Side-chain requirements for a nanobody against a Nitrospirota DNA-binding protein

The target is a DNA-binding protein from Nitrospirota: MVETIENKQDREAMAVEEMKRASDELRSARVLYDNKLYFKSASSAYYAVYHSAKALLLLKGIAPKSHEGVERMFALHYIRSGEIEIQIGKTIGKLMKMREEADYYPEVPFEKNETLSAIKMATAFVRTARERIKEKNFT

The starting binder is a nanobody (VHH): QVQLVESGGGLVQSGDSLRLSCTASGRIDDFLYIGWYRQAPGKRRELVADIWFGDDAYYADSVKGRFTISRDNTKDTVYLQMNSLKPEDTAVYYCNAFDVLLISDYWGKGTQVTVSS

Co-folded model of the target and the binder:
Amino acid sequence: MVETIENKQDREAMAVEEMKRASDELRSARVLYDNKLYFKSASSAYYAVYHSAKALLLLKGIAPKSHEGVERMFALHYIRSGEIEIQIGKTIGKLMKMREEADYYPEVPFEKNETLSAIKMATAFVRTARERIKEKNFT
Amino acid sequence: QVQLVESGGGLVQSGDSLRLSCTASGRIDDFLYIGWYRQAPGKRRELVADIWFGDDAYYADSVKGRFTISRDNTKDTVYLQMNSLKPEDTAVYYCNAFDVLLISDYWGKGTQVTVSS
Repeated sequence: MVETIENKQDREAMAVEEMKRASDELRSARVLYDNKLYFKSASSAYYAVYHSAKALLLLKGIAPKSHEGVERMFALHYIRSGEIEIQIGKTIGKLMKMREEADYYPEVPFEKNETLSAIKMATAFVRTARERIKEKNFT
Repeated sequence: QVQLVESGGGLVQSGDSLRLSCTASGRIDDFLYIGWYRQAPGKRRELVADIWFGDDAYYADSVKGRFTISRDNTKDTVYLQMNSLKPEDTAVYYCNAFDVLLISDYWGKGTQVTVSS
């Protein structure tokens, strides 16, 4: 379910790659939004959050293998500790639900405003994750 | 490295208008949003307005109906039109943008707006 990553340089390299994936997902969410593909746009917004949450967990040597594992471990290690504001931390759960709806029920419409809200929440989360990684001053 | 330069601040009387400009050294179309924050003495910096891709704008309740944010991608500039100014609008106004490719927040140095009675 959850692996630990012992080597510090490996943790940092993996976190950098996860943040690159998060950036790519935000870009995808914008492109999909601009093309009115709101289901897939909201799903990409979730994956941006997912990857940036994984990056933060990697800084603590934690590598969950499932979406539910990421949500649980992030709540335990970042939200309950008070390291990340509760409203930012709630983003994972909110967008995970939206991702499930977008992936399992593609015929259920996502509206423009809901999708933009998802992108805004994801942007705030990714920004917060990047700031914390920069504060760690890793090598 | 993107730089944001604000202009258009000044001293005006209650009821007057001002137009702030924020010019970026790079393409503003690369940002998910550009916006304005303000900070009055002794207060926390607060979001005033921002504009997202697709020209979606948000306004703080205290400025709705009086302020308008817009952008001109050809000049890489975002504008804040401030009408019906009140003394409580007195603050340093900061331009802010988020570059998704670099995952970086950029801030201008600020421009002072002072509204006298």

The site is a helical surface on which target residues M19, L26, Y33, L116, I119 and V126 lie among the basic R27, R30, K120, R127, R130 and K134. Numbering is sequential along each chain and follows no antibody scheme. All structures and binding effects described here are predicted by computation, and none is measured in the laboratory. Each design is made from, and compared with, the best one so far, called the template.

The first design, F53->I/D56->V in CDR2, is predicted to be strongly deleterious. In the template, F53 lies against target R30, Y33, L116 and I119, while D56 touches L116 and forms a salt bridge with K120. The variant cannot be placed reliably on the target. Loss of the ring, the charge or both may be responsible.

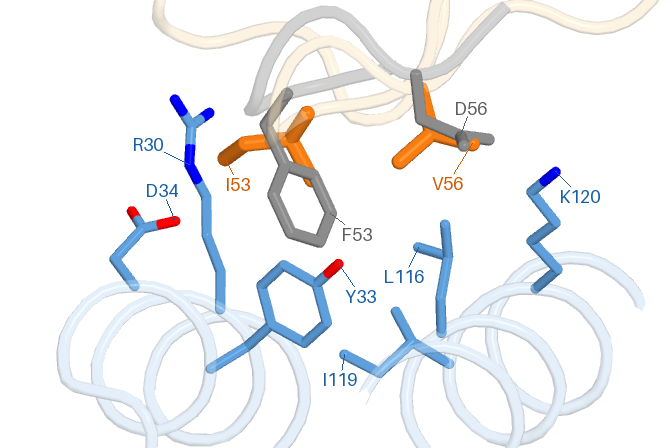
F53->I/D56->V overlaid on the template pose near target R30, Y33, L116 and K120, with old side chains gray, new ones orange and target residues blue. Throughout, dashed lines are the polar contacts of just the one model drawn; some don't hold up in repeat predictions, and the text doesn't count them.

W52->E/L101->M is expected to be a much weaker binder. W52 in CDR2 rests against target K120 and T123, whereas L101 in CDR3 only grazes S23 and R27. No dependable binding mode emerges. Losing the broad indole surface is the likelier cause, although the substitutions are not separated.

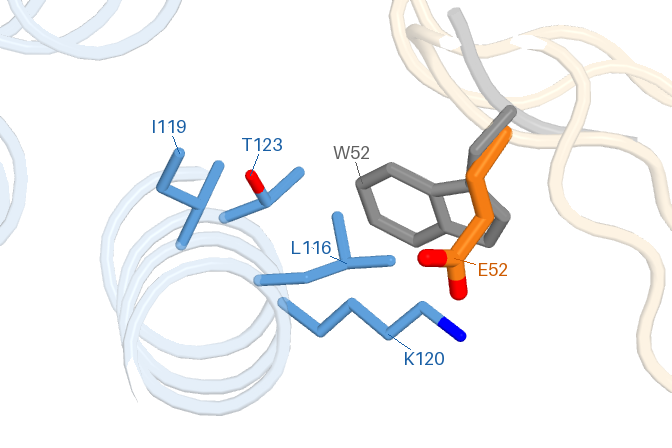
W52->E overlaid on the template pose, with target L116, I119, K120 and T123.

L32->I/V100->Q is predicted to diminish binding. In CDR1, L32 contacts target R30 and T123, but isoleucine meets L26 instead, and nearby binder D29 loses its salt bridge to R30. In CDR3, Q100 keeps valine's backbone hydrogen bond to target S23 and its contacts with L26 and R27. The cost may therefore lie in CDR1.

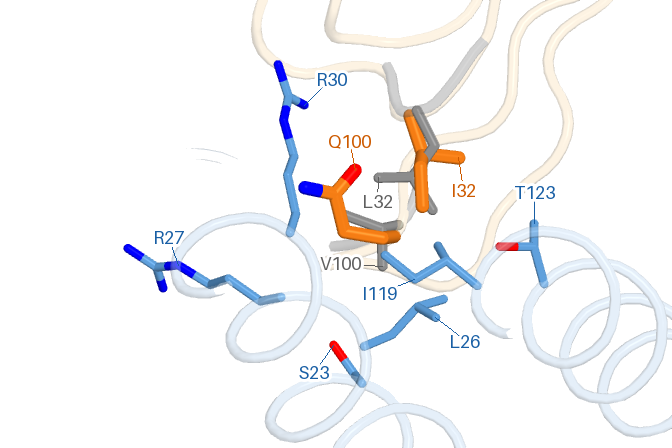
L32->I/V100->Q with target S23, L26, R27, R30 and T123.

The binder substitutions Y33->A/G54->N are predicted to be beneficial, and this design becomes the template. Alanine gives up the tyrosine's contact with target T123 and its hydrogen bond to R127, while N54 reaches L116 where glycine had no steady partner. Binder N96 now hydrogen-bonds to R127, and binder I103 gains a backbone hydrogen bond to R130 while leaving V126. Removing the tyrosine may let CDR3 settle differently, but neither substitution can be credited alone.

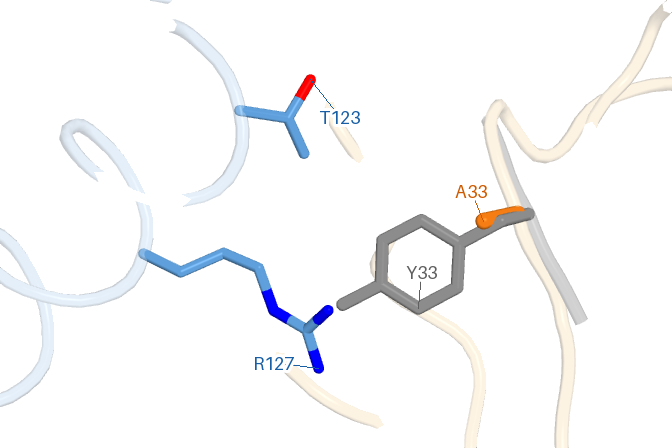
Binder Y33->A with target T123 and R127.

Y58->D in CDR2 is predicted to strengthen binding and is carried forward. The tyrosine makes no lasting contact, whereas aspartate forms a salt bridge with target K120, already the partner of binder D56. A second carboxylate plausibly suits this positive patch. Binder N54 also gains a hydrogen bond to target Y33.

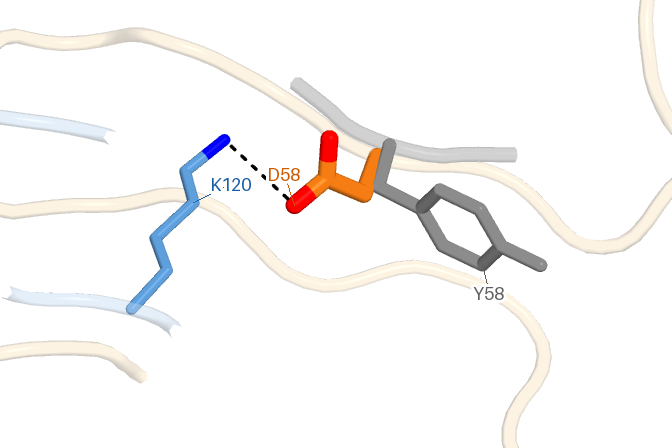
Y58->D with target K120.

F53->V is predicted to be very harmful. The phenylalanine spans target R30, Y33, L116 and I119, and with valine the complex is no longer modelled reliably. A short, branched side chain probably cannot reach across this largely nonpolar patch.

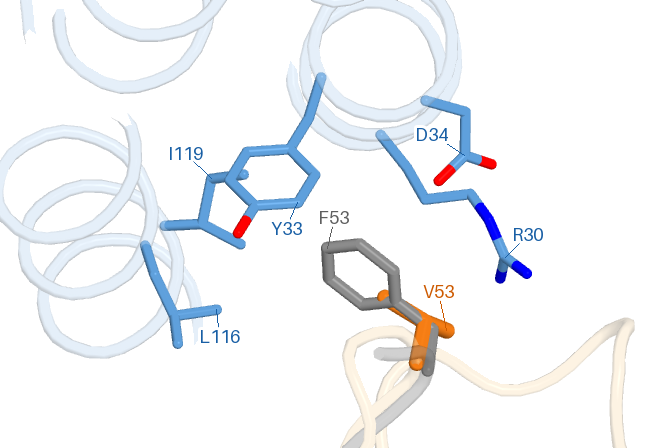
F53->V overlaid on the template pose, with target R30, Y33, L116 and I119.

With F53->L, binding is predicted to weaken sharply. Leucine is longer than valine and also hydrophobic, yet it too yields no trustworthy placement. This suggests that the patch needs the size or flat face of the ring.

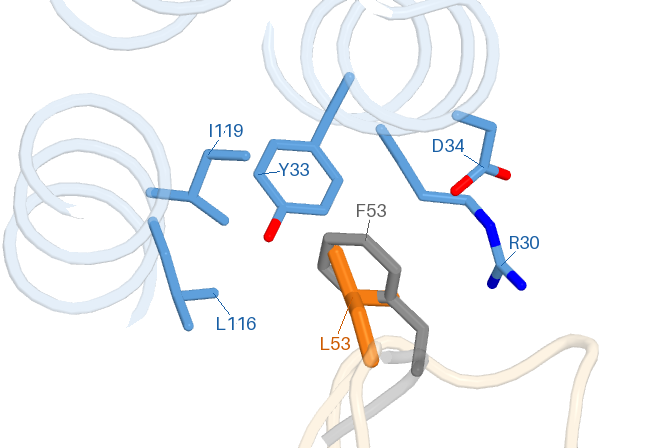
F53->L with target R30, Y33, L116 and I119.

I103->L/S104->E in CDR3 is predicted to boost binding, and both substitutions enter the template. Leucine preserves the contacts with target M19, S23 and R130, including the backbone hydrogen bond to R130. Serine only brushes R130, but glutamate forms salt bridges with both R130 and K134. These charge pairs are the likely source of the gain, though a better fit of leucine is not excluded.

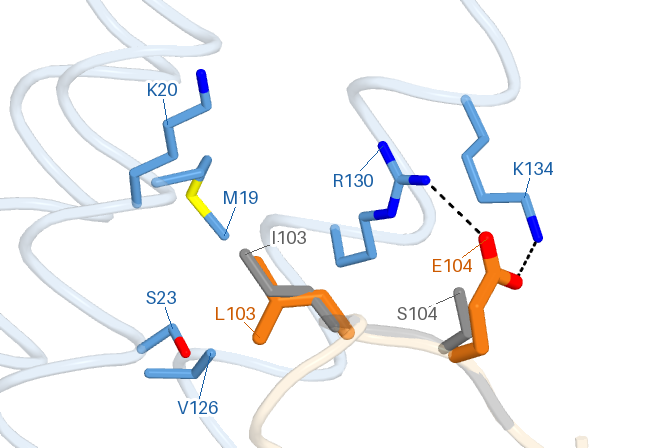
I103->L/S104->E with target M19, S23, R130 and K134.

V100->Q/L103->D is expected to be a far weaker binder. Q100 retains most of valine's interactions. D103 forms a salt bridge with target R130, but leucine's packing and backbone hydrogen bond disappear, as does the bridge from binder E104 to R130. The aspartate seems to take its neighbour's partner while giving up nonpolar contact with target M19.

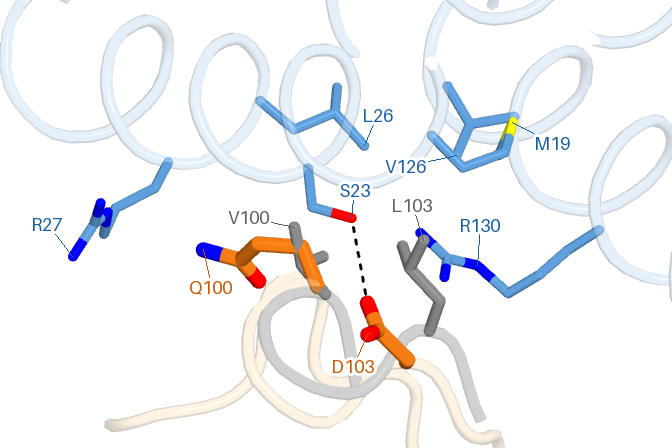
V100->Q/L103->D with target M19, S23, L26, R27 and R130.

W52->V/L103->D is predicted to be highly deleterious. It removes the indole from target K120 and T123 and the leucine from M19, S23 and R130. Hydrophobic surface is thus lost from two loops at once, and without a credible model of the complex their shares remain unknown.

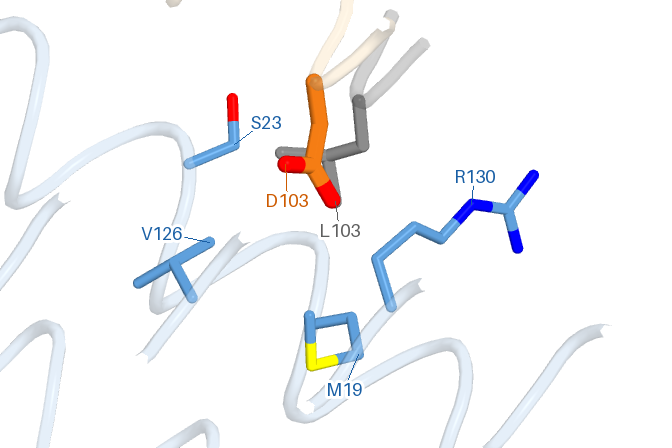
L103->D overlaid on the template pose, with target M19, S23, V126 and R130.

D29->E/L103->A is predicted to weaken binding. Glutamate keeps the backbone hydrogen bond to target R30 but, despite its charge, loses the salt bridge. Alanine scarcely reaches target S23, V126 and R130, and no longer meets M19. Either loss could contribute.

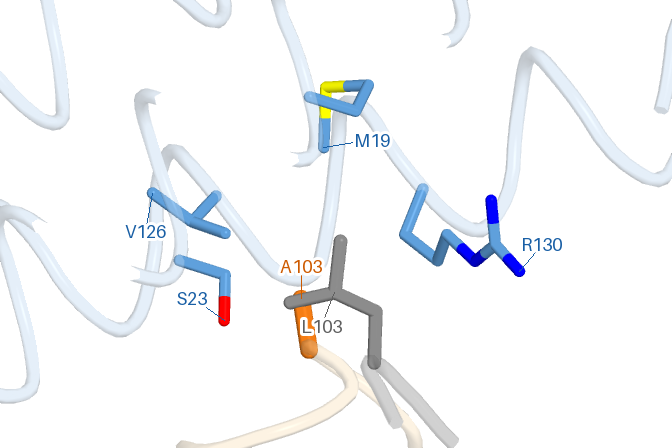
L103->A with target M19, S23, V126 and R130.

D29->Q/V100->P is predicted to be neutral, and the template is retained. Q29 holds the backbone hydrogen bond to target R30 without the salt bridge. Proline keeps the backbone bond to target S23 and the contact with R27, but leaves L26. Binder F31 and L101 gain backbone hydrogen bonds to R30 and S23, respectively, which may compensate. The D29 salt bridge appears dispensable, at least in this combination.

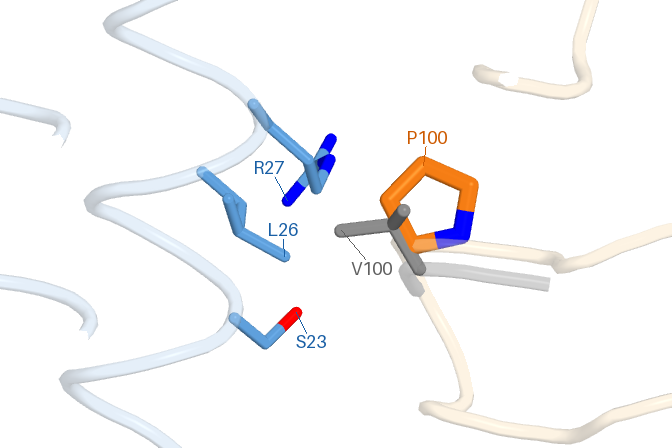
V100->P with target S23, L26 and R27.

D58->I/D105->Y is predicted to diminish binding greatly. The template's aspartates pair with target K120 and R127, respectively. Isoleucine finds no steady partner, and tyrosine instead contacts and hydrogen-bonds to target E131. The hydrogen bonds from binder N54 and N96 are also lost. Relieving the repulsion between D105 and E131 apparently cannot repay these losses.

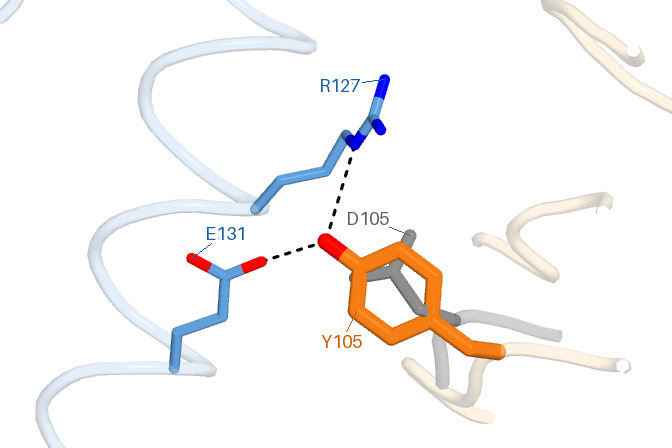
D105->Y with target R127 and E131.

F53->L, now made on the template carrying L103 and E104, is again predicted to be very harmful. This time the complex can be modelled: leucine touches target R30 and Y33 but misses L116 and I119, and binder D29 loses its salt bridge. This supports the inference that the ring is needed to span the patch.

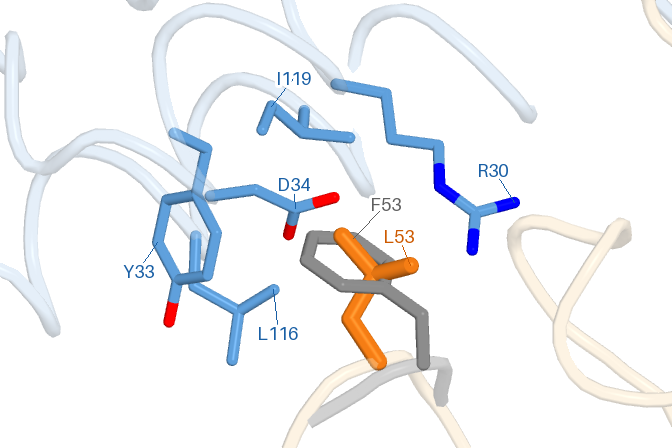
F53->L in the later template, with target R30, Y33, L116 and I119.

For W52->R/L103->Q, a much weaker binder is expected. Arginine brings a positive charge to where tryptophan lay against target K120, and glutamine puts a polar group where leucine met M19. Both are plausible mismatches, but the variant's position is too uncertain to assign new contacts.

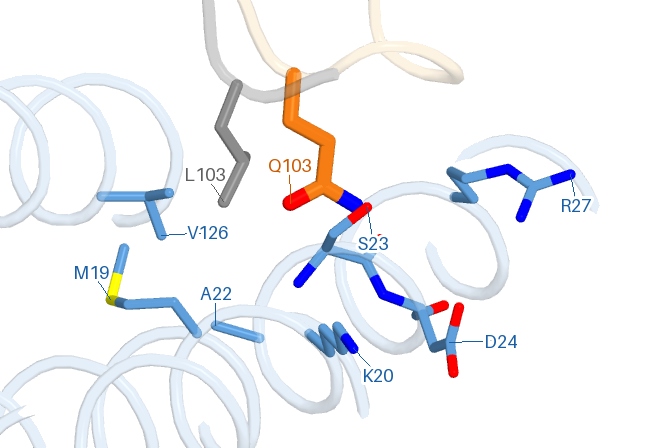
L103->Q overlaid on the template pose, with target M19, S23, R27 and V126.

N96->D in CDR3 is predicted to be harmless but brings no gain, and it is not adopted. The hydrogen bond to target R127 becomes a salt bridge. The contacts do not explain why this adds nothing when a second acid near target K120 is predicted to help.

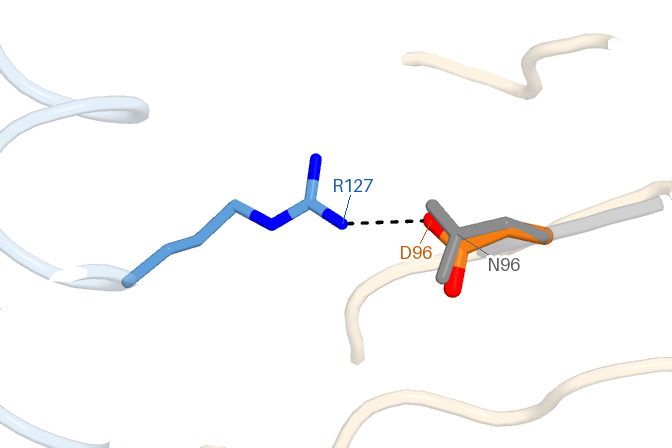
N96->D with target R127.

The best design overall carries Y33->A/G54->N/Y58->D/I103->L/S104->E and is expected to be a much stronger binder than the starting nanobody: QVQLVESGGGLVQSGDSLRLSCTASGRIDDFLAIGWYRQAPGKRRELVADIWFNDDADYADSVKGRFTISRDNTKDTVYLQMNSLKPEDTAVYYCNAFDVLLLEDYWGKGTQVTVSS

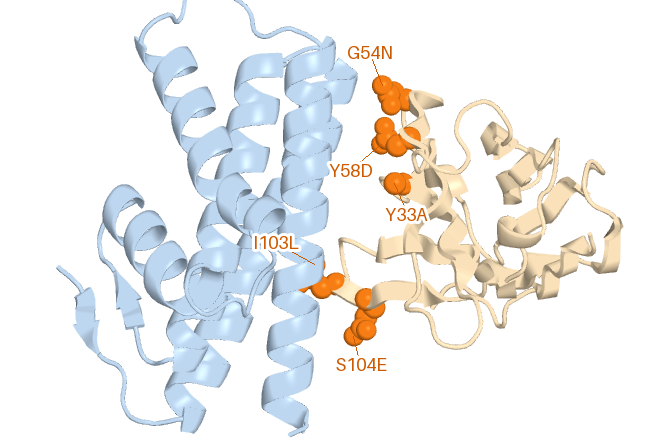
The final complex, with the target pale blue, the binder pale orange and side chains that differ from the start as orange spheres.

The predictions favor a binder that combines hydrophobic anchors with well-placed acids. The clearest anchor is F53, whose ring covers target R30, Y33, L116 and I119. W52 against target K120 and T123, and leucine or isoleucine at 103 against M19, S23 and R130, also appear important, although that evidence comes from paired substitutions. Around them, binder D56 and D58 pair with K120, E104 with R130 and K134, and D105 with R127. Alanine at binder position 33 is favored together with asparagine at 54.

There is some latitude at binder position 96, which accepts asparagine or aspartate, and at 29 and 100, which jointly accept glutamine and proline with their backbone hydrogen bonds intact. The predictions disfavor aliphatic residues at 53, and designs that replace W52, put a small or polar residue at 103, or remove the acids facing target K120 and R127. An added charge is most promising where it replaces a side chain with little target contact and leaves the hydrophobic anchors in place.